How does a small helical protein hold on to a surface that is part grease, part charge and part exposed backbone? That is the problem posed by this site on 3-dehydroquinate dehydratase from Prochlorococcus marinus, where leucines and aromatic rings lie among loops bearing arginines and glutamates.

Here is the target: MNILLINGPNLNLLGTREPEIYGSKTLNDIENDLSSIANDKIINLECFQSNHEGEIVDKIQDSIKNVQGILINAGAFTHTSISIRDALIGSKIPFVELHISNIFSREEFRKESFLTDKAIGIISGFGISSYSLGLYGIIEYLKNKK

And here is our starting minibinder, 80 residues long: SEEMREKRIEKKLKKYGKAFKNLAKEVKKVEKEGGIEAMEDWIELKSLYDSIIEEDDPKKVNRAFKIANKILKEYKELMQ

The two are predicted to dock like this:
Amino acid sequence: MNILLINGPNLNLLGTREPEIYGSKTLNDIENDLSSIANDKIINLECFQSNHEGEIVDKIQDSIKNVQGILINAGAFTHTSISIRDALIGSKIPFVELHISNIFSREEFRKESFLTDKAIGIISGFGISSYSLGLYGIIEYLKNKK
Amino acid sequence: SEEMREKRIEKKLKKYGKAFKNLAKEVKKVEKEGGIEAMEDWIELKSLYDSIIEEDDPKKVNRAFKIANKILKEYKELMQ
């Protein structure tokens, strides 16, 4: 079982600003934690981050034959990218939408997602733990798929 | 490249004026403020700012401005 984690623009900067003040969990730390969880469950996790819409589209397309589930935090592209939406729909790979903050407790525009209506689920508002909860969620979904 | 980015910034200053200059100031201001939510907002604002610099389609640029300004408004209300 191969799962792909996609992080959108500038999410590679997570945890790098003043780690002594804001904590030290970087995107690499998150990826390592998720890979450990995946390995314990005999699951292959691939991690991909890009600042470029087209690279994310290409990655989704390249994954069609080999990936069974996607976890995606598209960052700002959540609100702007029809191309990523169309790539996800066209891939037919089930995906979970991830958000660090609770998008439903903020302004209405935060709920304007190009991904939510096509995702199998959404994990929103658990901070960094949204990633691990999403991984558990996609694993459970794929194991229960008939 | 850095040179191409600077030229694109100058082009956006000419085309969008104070709106673009003010956005650049606000992105830096949000960067200085703490918390996991502030970090996420800064990442999103930086991504929209980078998109405005790189994007030539005025409709996409205007959508990025609209979303960035909504994020800034929400952020300022939360920080009060």

The structures are computed rather than measured, so take every effect on binding as a prediction. We compare each mutant with the baseline, meaning the best design up to that point.

## Mutant 1: E40K

We begin on the binder's third helix with a charge reversal, E40K. Glu40 hydrogen-bonds to the target's Ser101 and forms a salt bridge with its Arg106.

Compared with the baseline, E40K is predicted to reduce affinity. The mutant cannot be placed reliably on the target, but a lysine facing an arginine would plausibly turn attraction into repulsion. We keep Glu40.

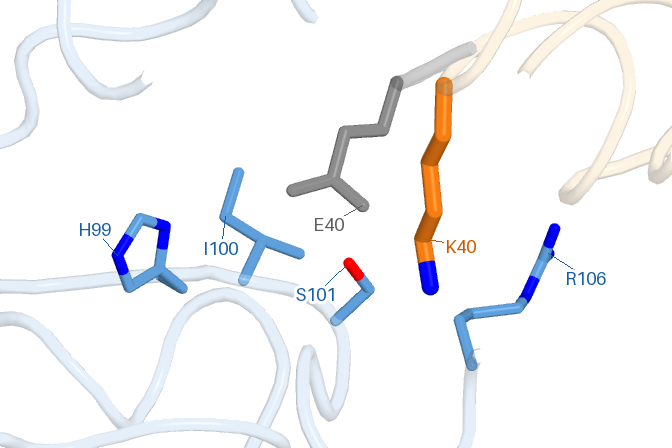
E40K beside the target's Ser101 and Arg106, with the old side chain in gray, the new one in orange and target residues in blue. Only one of the repeated predictions is pictured each time, with dashes for its possible hydrogen bonds; some don't hold up in repeat predictions, and the text doesn't count them.

## Mutant 2: I36E

Near the start of that helix, I36E replaces an isoleucine that only grazes the target's Ile100.

Given this substitution, we would expect improved binding. Glu36 lightly brushes the target's Tyr22 and Ser24, which explains little. However, the binder's neighboring Gly35 gains a backbone hydrogen bond to target Arg17, so the benefit may come through the adjoining loop. I36E enters the baseline.

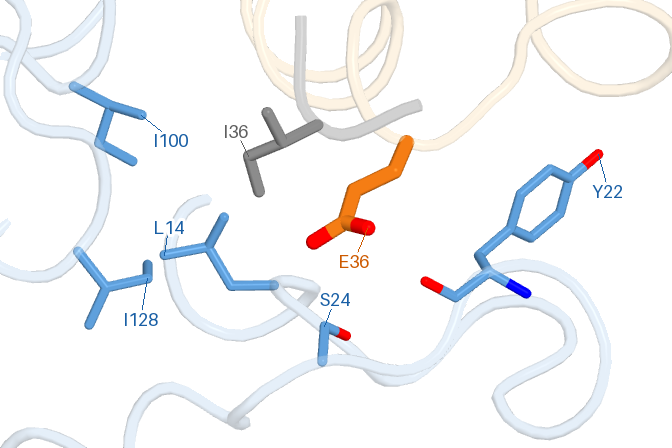
I36E with the target's Tyr22, Ser24 and Ile100.

## Mutant 3: E40G and D50P

Now take E40G with D50P, both on helix 3. Glu40 engages the target's Ser101 and Arg106, while Asp50 hydrogen-bonds to its Asn10.

Predicted affinity turns out far lower, and no trustworthy bound arrangement emerges. Both carboxylates are gone, and the helix itself may suffer, since glycine adds flexibility and proline lacks the amide hydrogen that a helix relies on. We keep neither.

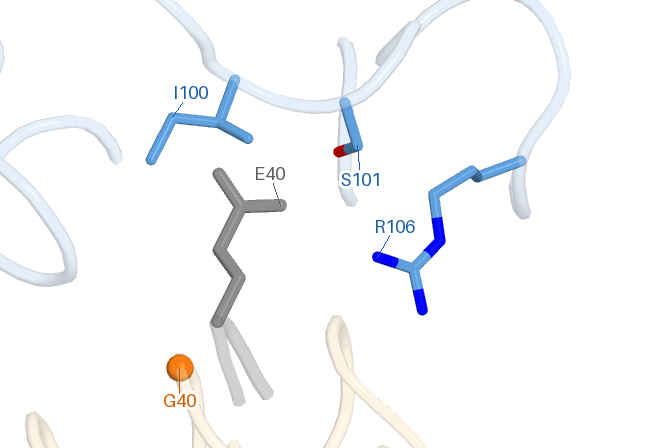
E40G, overlaid on the earlier design's pose, near the target's Ser101 and Arg106.

## Mutant 4: E40H and S47T

E40H again replaces the partner of target Ser101 and Arg106. Two turns along, S47T alters a serine that rests against the target's Pro9 and hydrogen-bonds to that residue's backbone and to Asn10.

This pair is predicted to reduce affinity sharply, leaving the binder's placement uncertain. Histidine cannot supply a negative charge, and threonine's extra methyl may crowd a snug spot. Either could be responsible, and the baseline stands.

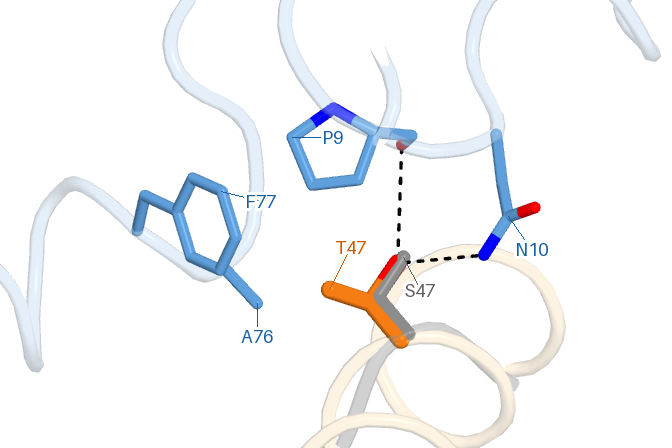
S47T beside the target's Pro9 and Asn10.

## Mutant 5: M39E and K70S

Next come M39E on helix 3 and K70S on helix 4. Met39 lies against the target's Arg17, and Lys70 against its Phe109.

With both, the model expects greatly improved binding. Glu39 meets target Leu14 and hydrogen-bonds to the backbone of Gly15, while Ser70 bonds to the backbone of target Glu108. Nearby salt bridges rearrange, and the binder's Lys66 picks up Phe109. Satisfying exposed loop backbone is a likely benefit, though we cannot divide the credit. Both are carried forward.

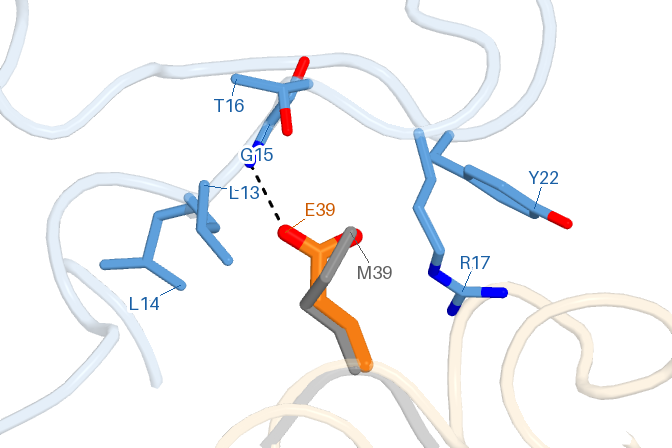
M39E among the target's Leu14, Gly15 and Arg17.

## Mutant 6: S51L and R63H

Here S51L accompanies R63H. Ser51, on helix 3, scarcely reaches the target's Phe77. Arg63, on helix 4, bonds to the backbone of target His79, pairs with Glu112 and leans on Phe114.

Computed affinity comes out higher. Leu51 settles against target Thr80, while His63 only skims the target's His79 and Phe109. Perhaps the new nonpolar contact outweighs what a flexible arginine provides. Both join the baseline.

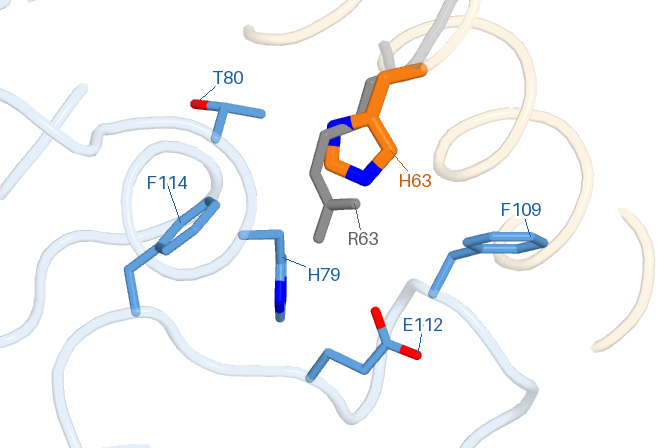
R63H with the target's His79, Phe109, Glu112 and Phe114.

## Mutant 7: G35Y and W42E

G35Y changes the loop glycine whose backbone bonds to target Arg17. W42E changes a helix 3 tryptophan lying across the target's Leu13 and Arg17.

Relative to the baseline, these are predicted to reduce affinity. Glu42 forms a salt bridge with Arg17 but leaves Leu13, and Tyr35 finds no lasting partner. The charge pair apparently cannot repay the lost packing and backbone bond, so we set both aside.

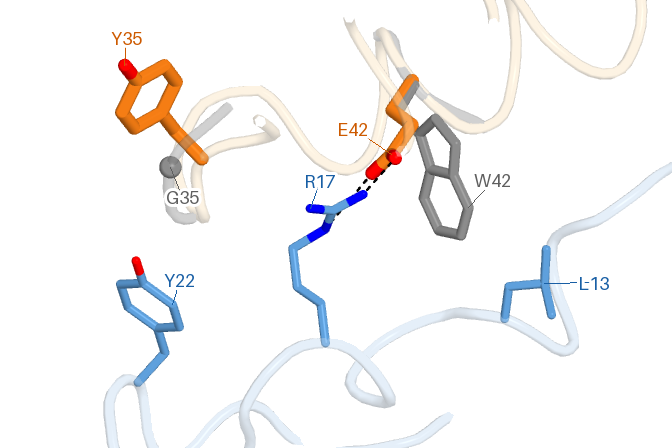
G35Y and W42E near the target's Leu13, Arg17 and Tyr22.

## Mutant 8: K32L and E39K

Consider K32L with E39K. Lys32, on helix 2, has no persistent contact with the target, whereas Glu39 engages its Leu14 and Gly15.

Here we would expect greatly diminished binding. Leu32 just brushes target Arg17. Lys39 still touches Leu14 and Gly15 and bonds to the backbone of target Leu13, but the binder's Gly35 and Glu36 lose their holds on Arg17 and Tyr22. A positive charge near Arg17 may unsettle this corner. Neither is kept.

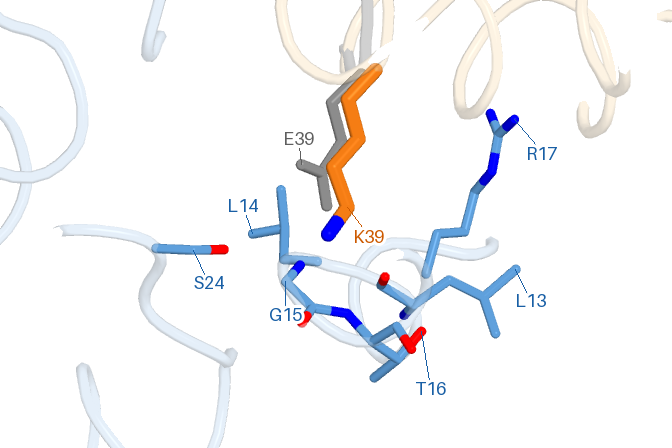
E39K alongside target residues Leu13 through Arg17.

## Mutant 9: E31D and H63T

E31D shortens a helix 2 residue whose backbone bonds to target Arg17. H63T replaces the histidine that skims the target's His79 and Phe109.

Modeled affinity turns out much lower. Asp31 loses steady contact, and Thr63 hardly reaches target His79 and Thr80. The binder gains contacts with the target's Ile128 and Ser101 while giving up others with Arg17, Tyr22 and Thr80, which suggests a shift into a poorer fit. We stay with the baseline.

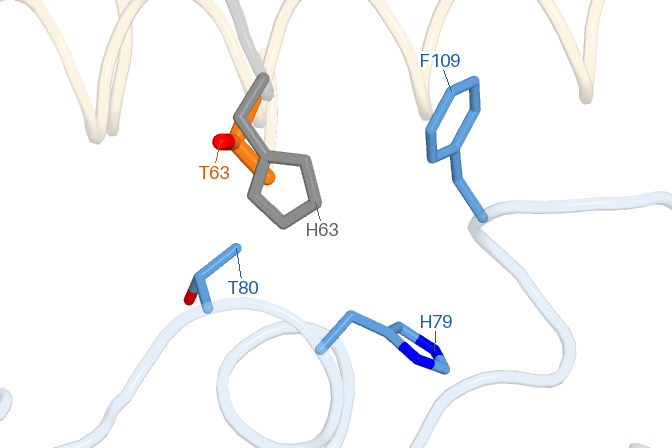
H63T near the target's His79, Thr80 and Phe109.

## Mutant 10: W42F and I43L

On helix 3 we now have W42F and I43L. Trp42 covers the target's Leu13 and Arg17, and Ile43 nestles among its Asn10, Leu11 and Leu14.

The pair is predicted to roughly preserve affinity. On the target, Phe42 retains Arg17, while Leu43 touches Asn10, Leu13 and Leu14. Similar hydrophobic side chains seem able to share out this surface differently. With no clear gain, the baseline remains.

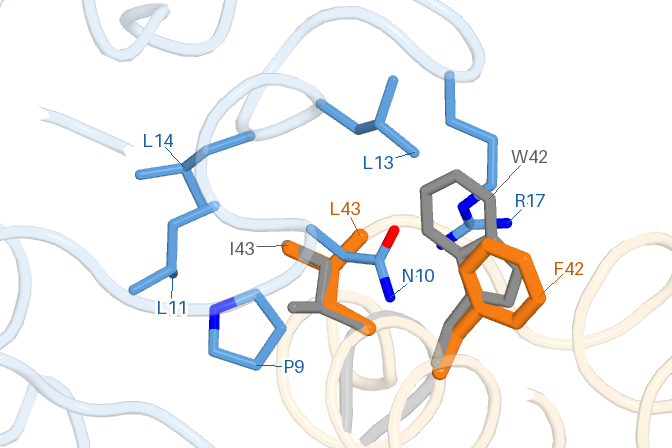
W42F and I43L with the target's Asn10, Leu11, Leu13, Leu14 and Arg17.

## Mutant 11: A38Y and E39Y

A38Y and E39Y put adjacent tyrosines on helix 3. Ala38 is only just within reach of target Arg17, and Glu39 contacts the target's Leu14 and Gly15 backbone.

Given these, expected binding is strongly diminished. Tyr38 makes no stable contact, yet Tyr39 packs and hydrogen-bonds along the target from Leu13 to Arg17. Those contacts hardly explain the result, although the binder's Trp42 loses Arg17, possibly displaced by the added bulk. We drop both.

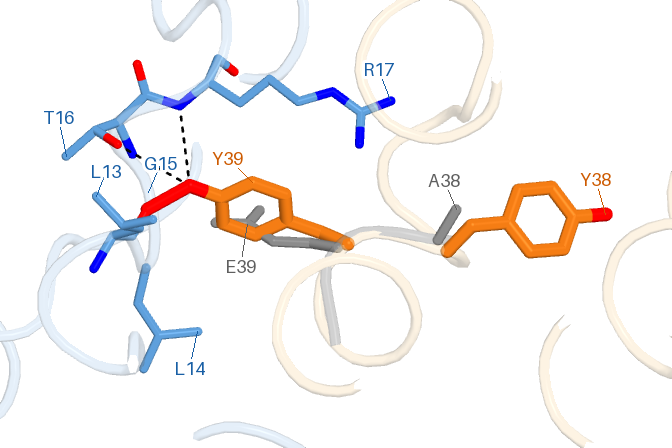
A38Y and E39Y beside target residues Leu13 through Arg17.

## Mutant 12: E77K and M79K

At the end of helix 4 come E77K and M79K. Glu77 sits near the like-charged target Glu107, and Met79 has no regular partner on the target.

Predicted affinity is essentially unchanged. Lys77 does form a salt bridge with Glu107, while Lys79 stays unengaged. At the rim of an interface, water probably screens such a pair enough that it adds little. The baseline carries on as before.

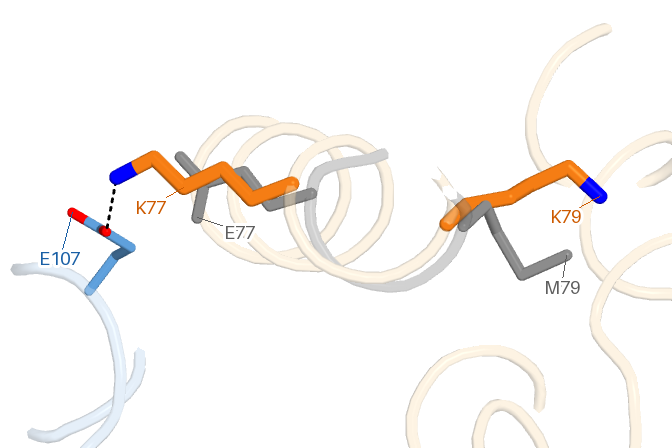
E77K and M79K with the target's Glu107.

## Mutant 13: E44W and E74H

E44W and E74H replace glutamates on helices 3 and 4 that both pair with target Arg110. Glu74 also lies against the target's Arg106 and Glu107, bonding to the latter's backbone.

Together they are predicted to reduce affinity severely. Trp44 rests on target Gly75, His79 and Arg110, and His74 keeps only Arg106. Their salt bridges vanish, as does that of the binder's Glu40. Ring packing seems a poor exchange for charge pairing here, and we retain the glutamates.

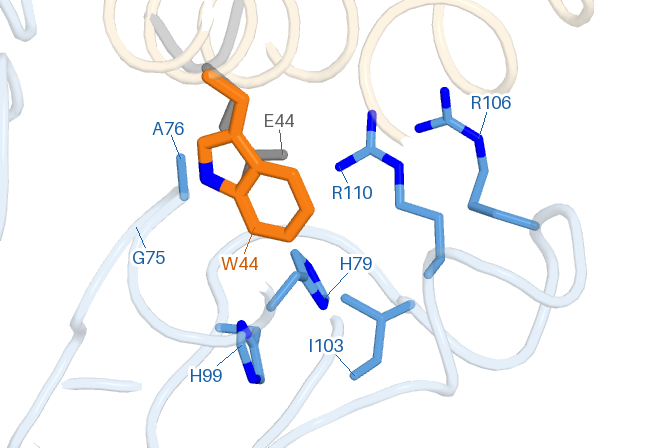
E44W among the target's Gly75, His79, Arg106 and Arg110.

## Mutant 14: E31D and K73Q

E31D returns, now with K73Q. Glu31 offers its backbone to target Arg17, and Lys73, on helix 4, forms a salt bridge with target Glu107.

The model would expect diminished binding. Asp31 merely grazes Arg17, and Gln73 touches Glu107 without the charge pairing. Both mutants containing Asp31 lose its backbone bond, which casts suspicion on E31D, but we never see it alone. Neither substitution goes forward.

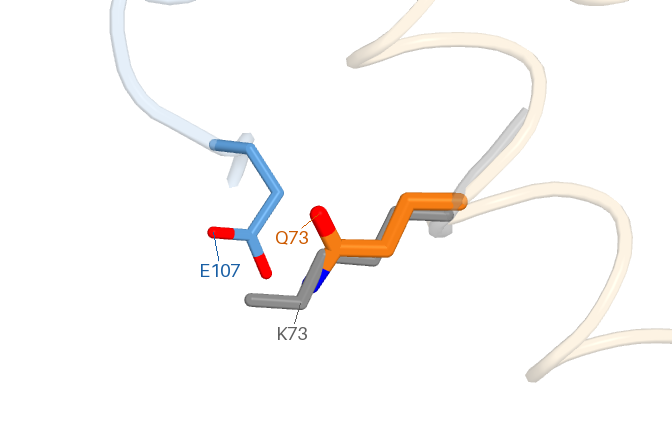
K73Q beside the target's Glu107.

## Mutant 15: K46M and I67D

Now we pair K46M with I67D. Lys46, on helix 3, lies along the target's Asn10 and Leu13. Ile67, on helix 4, fits against its His79, Phe109 and Arg110.

Computed affinity ends up far lower. Met46 keeps only Asn10, Asp67 keeps only Phe109, and the binder's Ser70 loses its bond to target Glu108. Burying a carboxylate against an aromatic ring is probably costly, though K46M may contribute. We discard both.

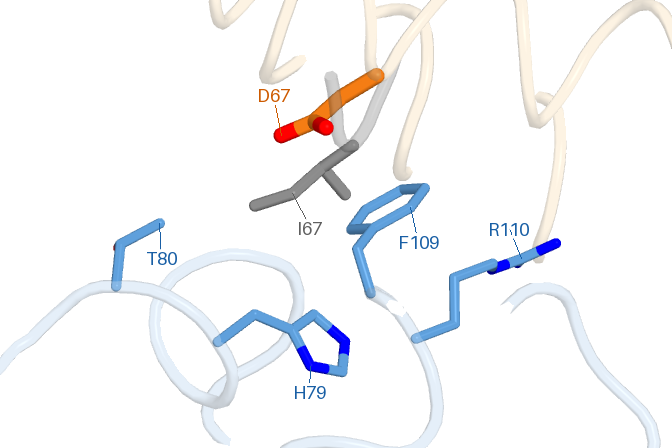
I67D with the target's His79, Phe109 and Arg110.

## Mutant 16: D41W

D41W stands alone, replacing a helix 3 aspartate that forms a salt bridge with target Arg110.

Against the baseline, it is predicted to reduce affinity. Trp41 makes only glancing contact with Arg110, and the binder's Ser70 loses its bond to the target's Glu108 backbone. The likely cost is a charge pair surrendered with almost no packing in return. Asp41 stays.

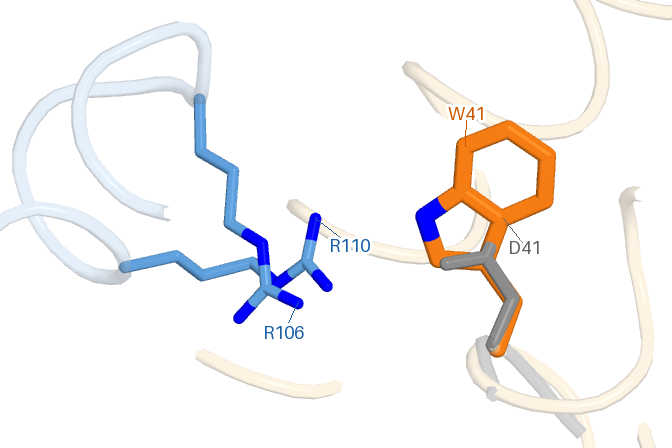
D41W near the target's Arg106 and Arg110.

## Mutant 17: L48F and E74Y

L48F enlarges a helix 3 leucine resting on target Ala76. E74Y replaces the glutamate that pairs with target Arg110 and bonds to the Glu107 backbone.

With these, we would expect much diminished binding. Phe48 reaches target Ala76 and Thr80, but the binder's Leu51 loses Thr80. Tyr74 still lies on target Arg106 and Glu107, without the salt bridge or hydrogen bond. Lost polar bonds, crowding or both could explain this, and we keep neither.

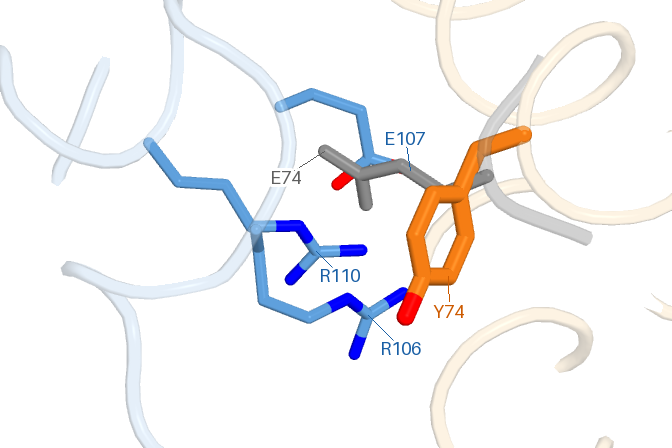
E74Y with the target's Arg106, Glu107 and Arg110.

## What this target wants

The best design in the series is mutant 6, which carries I36E, M39E, S51L, R63H and K70S. Its interface is modeled with confidence, and it is predicted to bind far better than the starting design.

Here is its sequence: SEEMREKRIEKKLKKYGKAFKNLAKEVKKVEKEGGEEAEEDWIELKSLYDLIIEEDDPKKVNHAFKIANSILKEYKELMQ

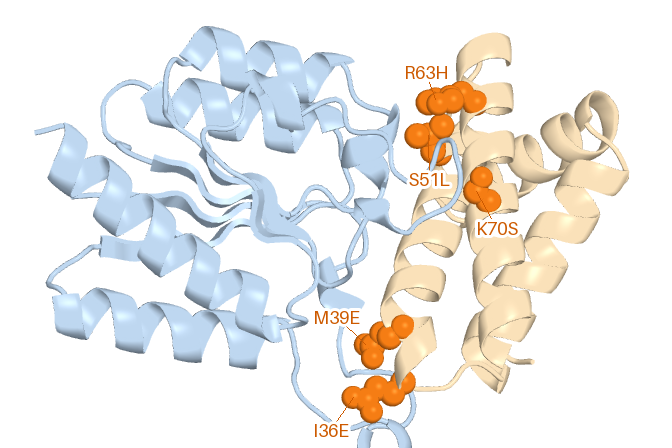
The whole final complex, with the target in pale blue, the binder in pale orange and side chains that differ from the start as orange spheres.

So what do the predictions favor? First, they favor carboxylates facing the target's arginines: binder Glu40 for Arg106 and nearby Ser101, and Asp41, Glu44 and Glu74 for Arg110. Single substitutions support this at positions 40 and 41, while the evidence at 44 and 74 comes from pairs.

Second, they favor fitted hydrophobic side chains. The binder's Trp42 and Ile43 cover the target's leucine patch, where phenylalanine and leucine together do about as well. Binder Leu48 and Leu51 meet target Ala76 and Thr80, and binder Ile67 sits against target His79 and Phe109.

Third, they favor hydrogen bonds involving backbone. The binder's Glu39 and Ser70 reach the target's main chain, while the backbones of binder Glu31, Gly34 and Gly35 hold target Arg17, with glutamate preferred over isoleucine next door at position 36.

The predictions argue against lysine at binder position 40 and tryptophan at 41. With the caution that paired substitutions require, they also argue against lysine or tyrosine at 39, rings in place of the other arginine-facing acids, a charge at 67, and glycine or proline within helix 3. An added contact is expected to help only when it is worth more than the ones it displaces.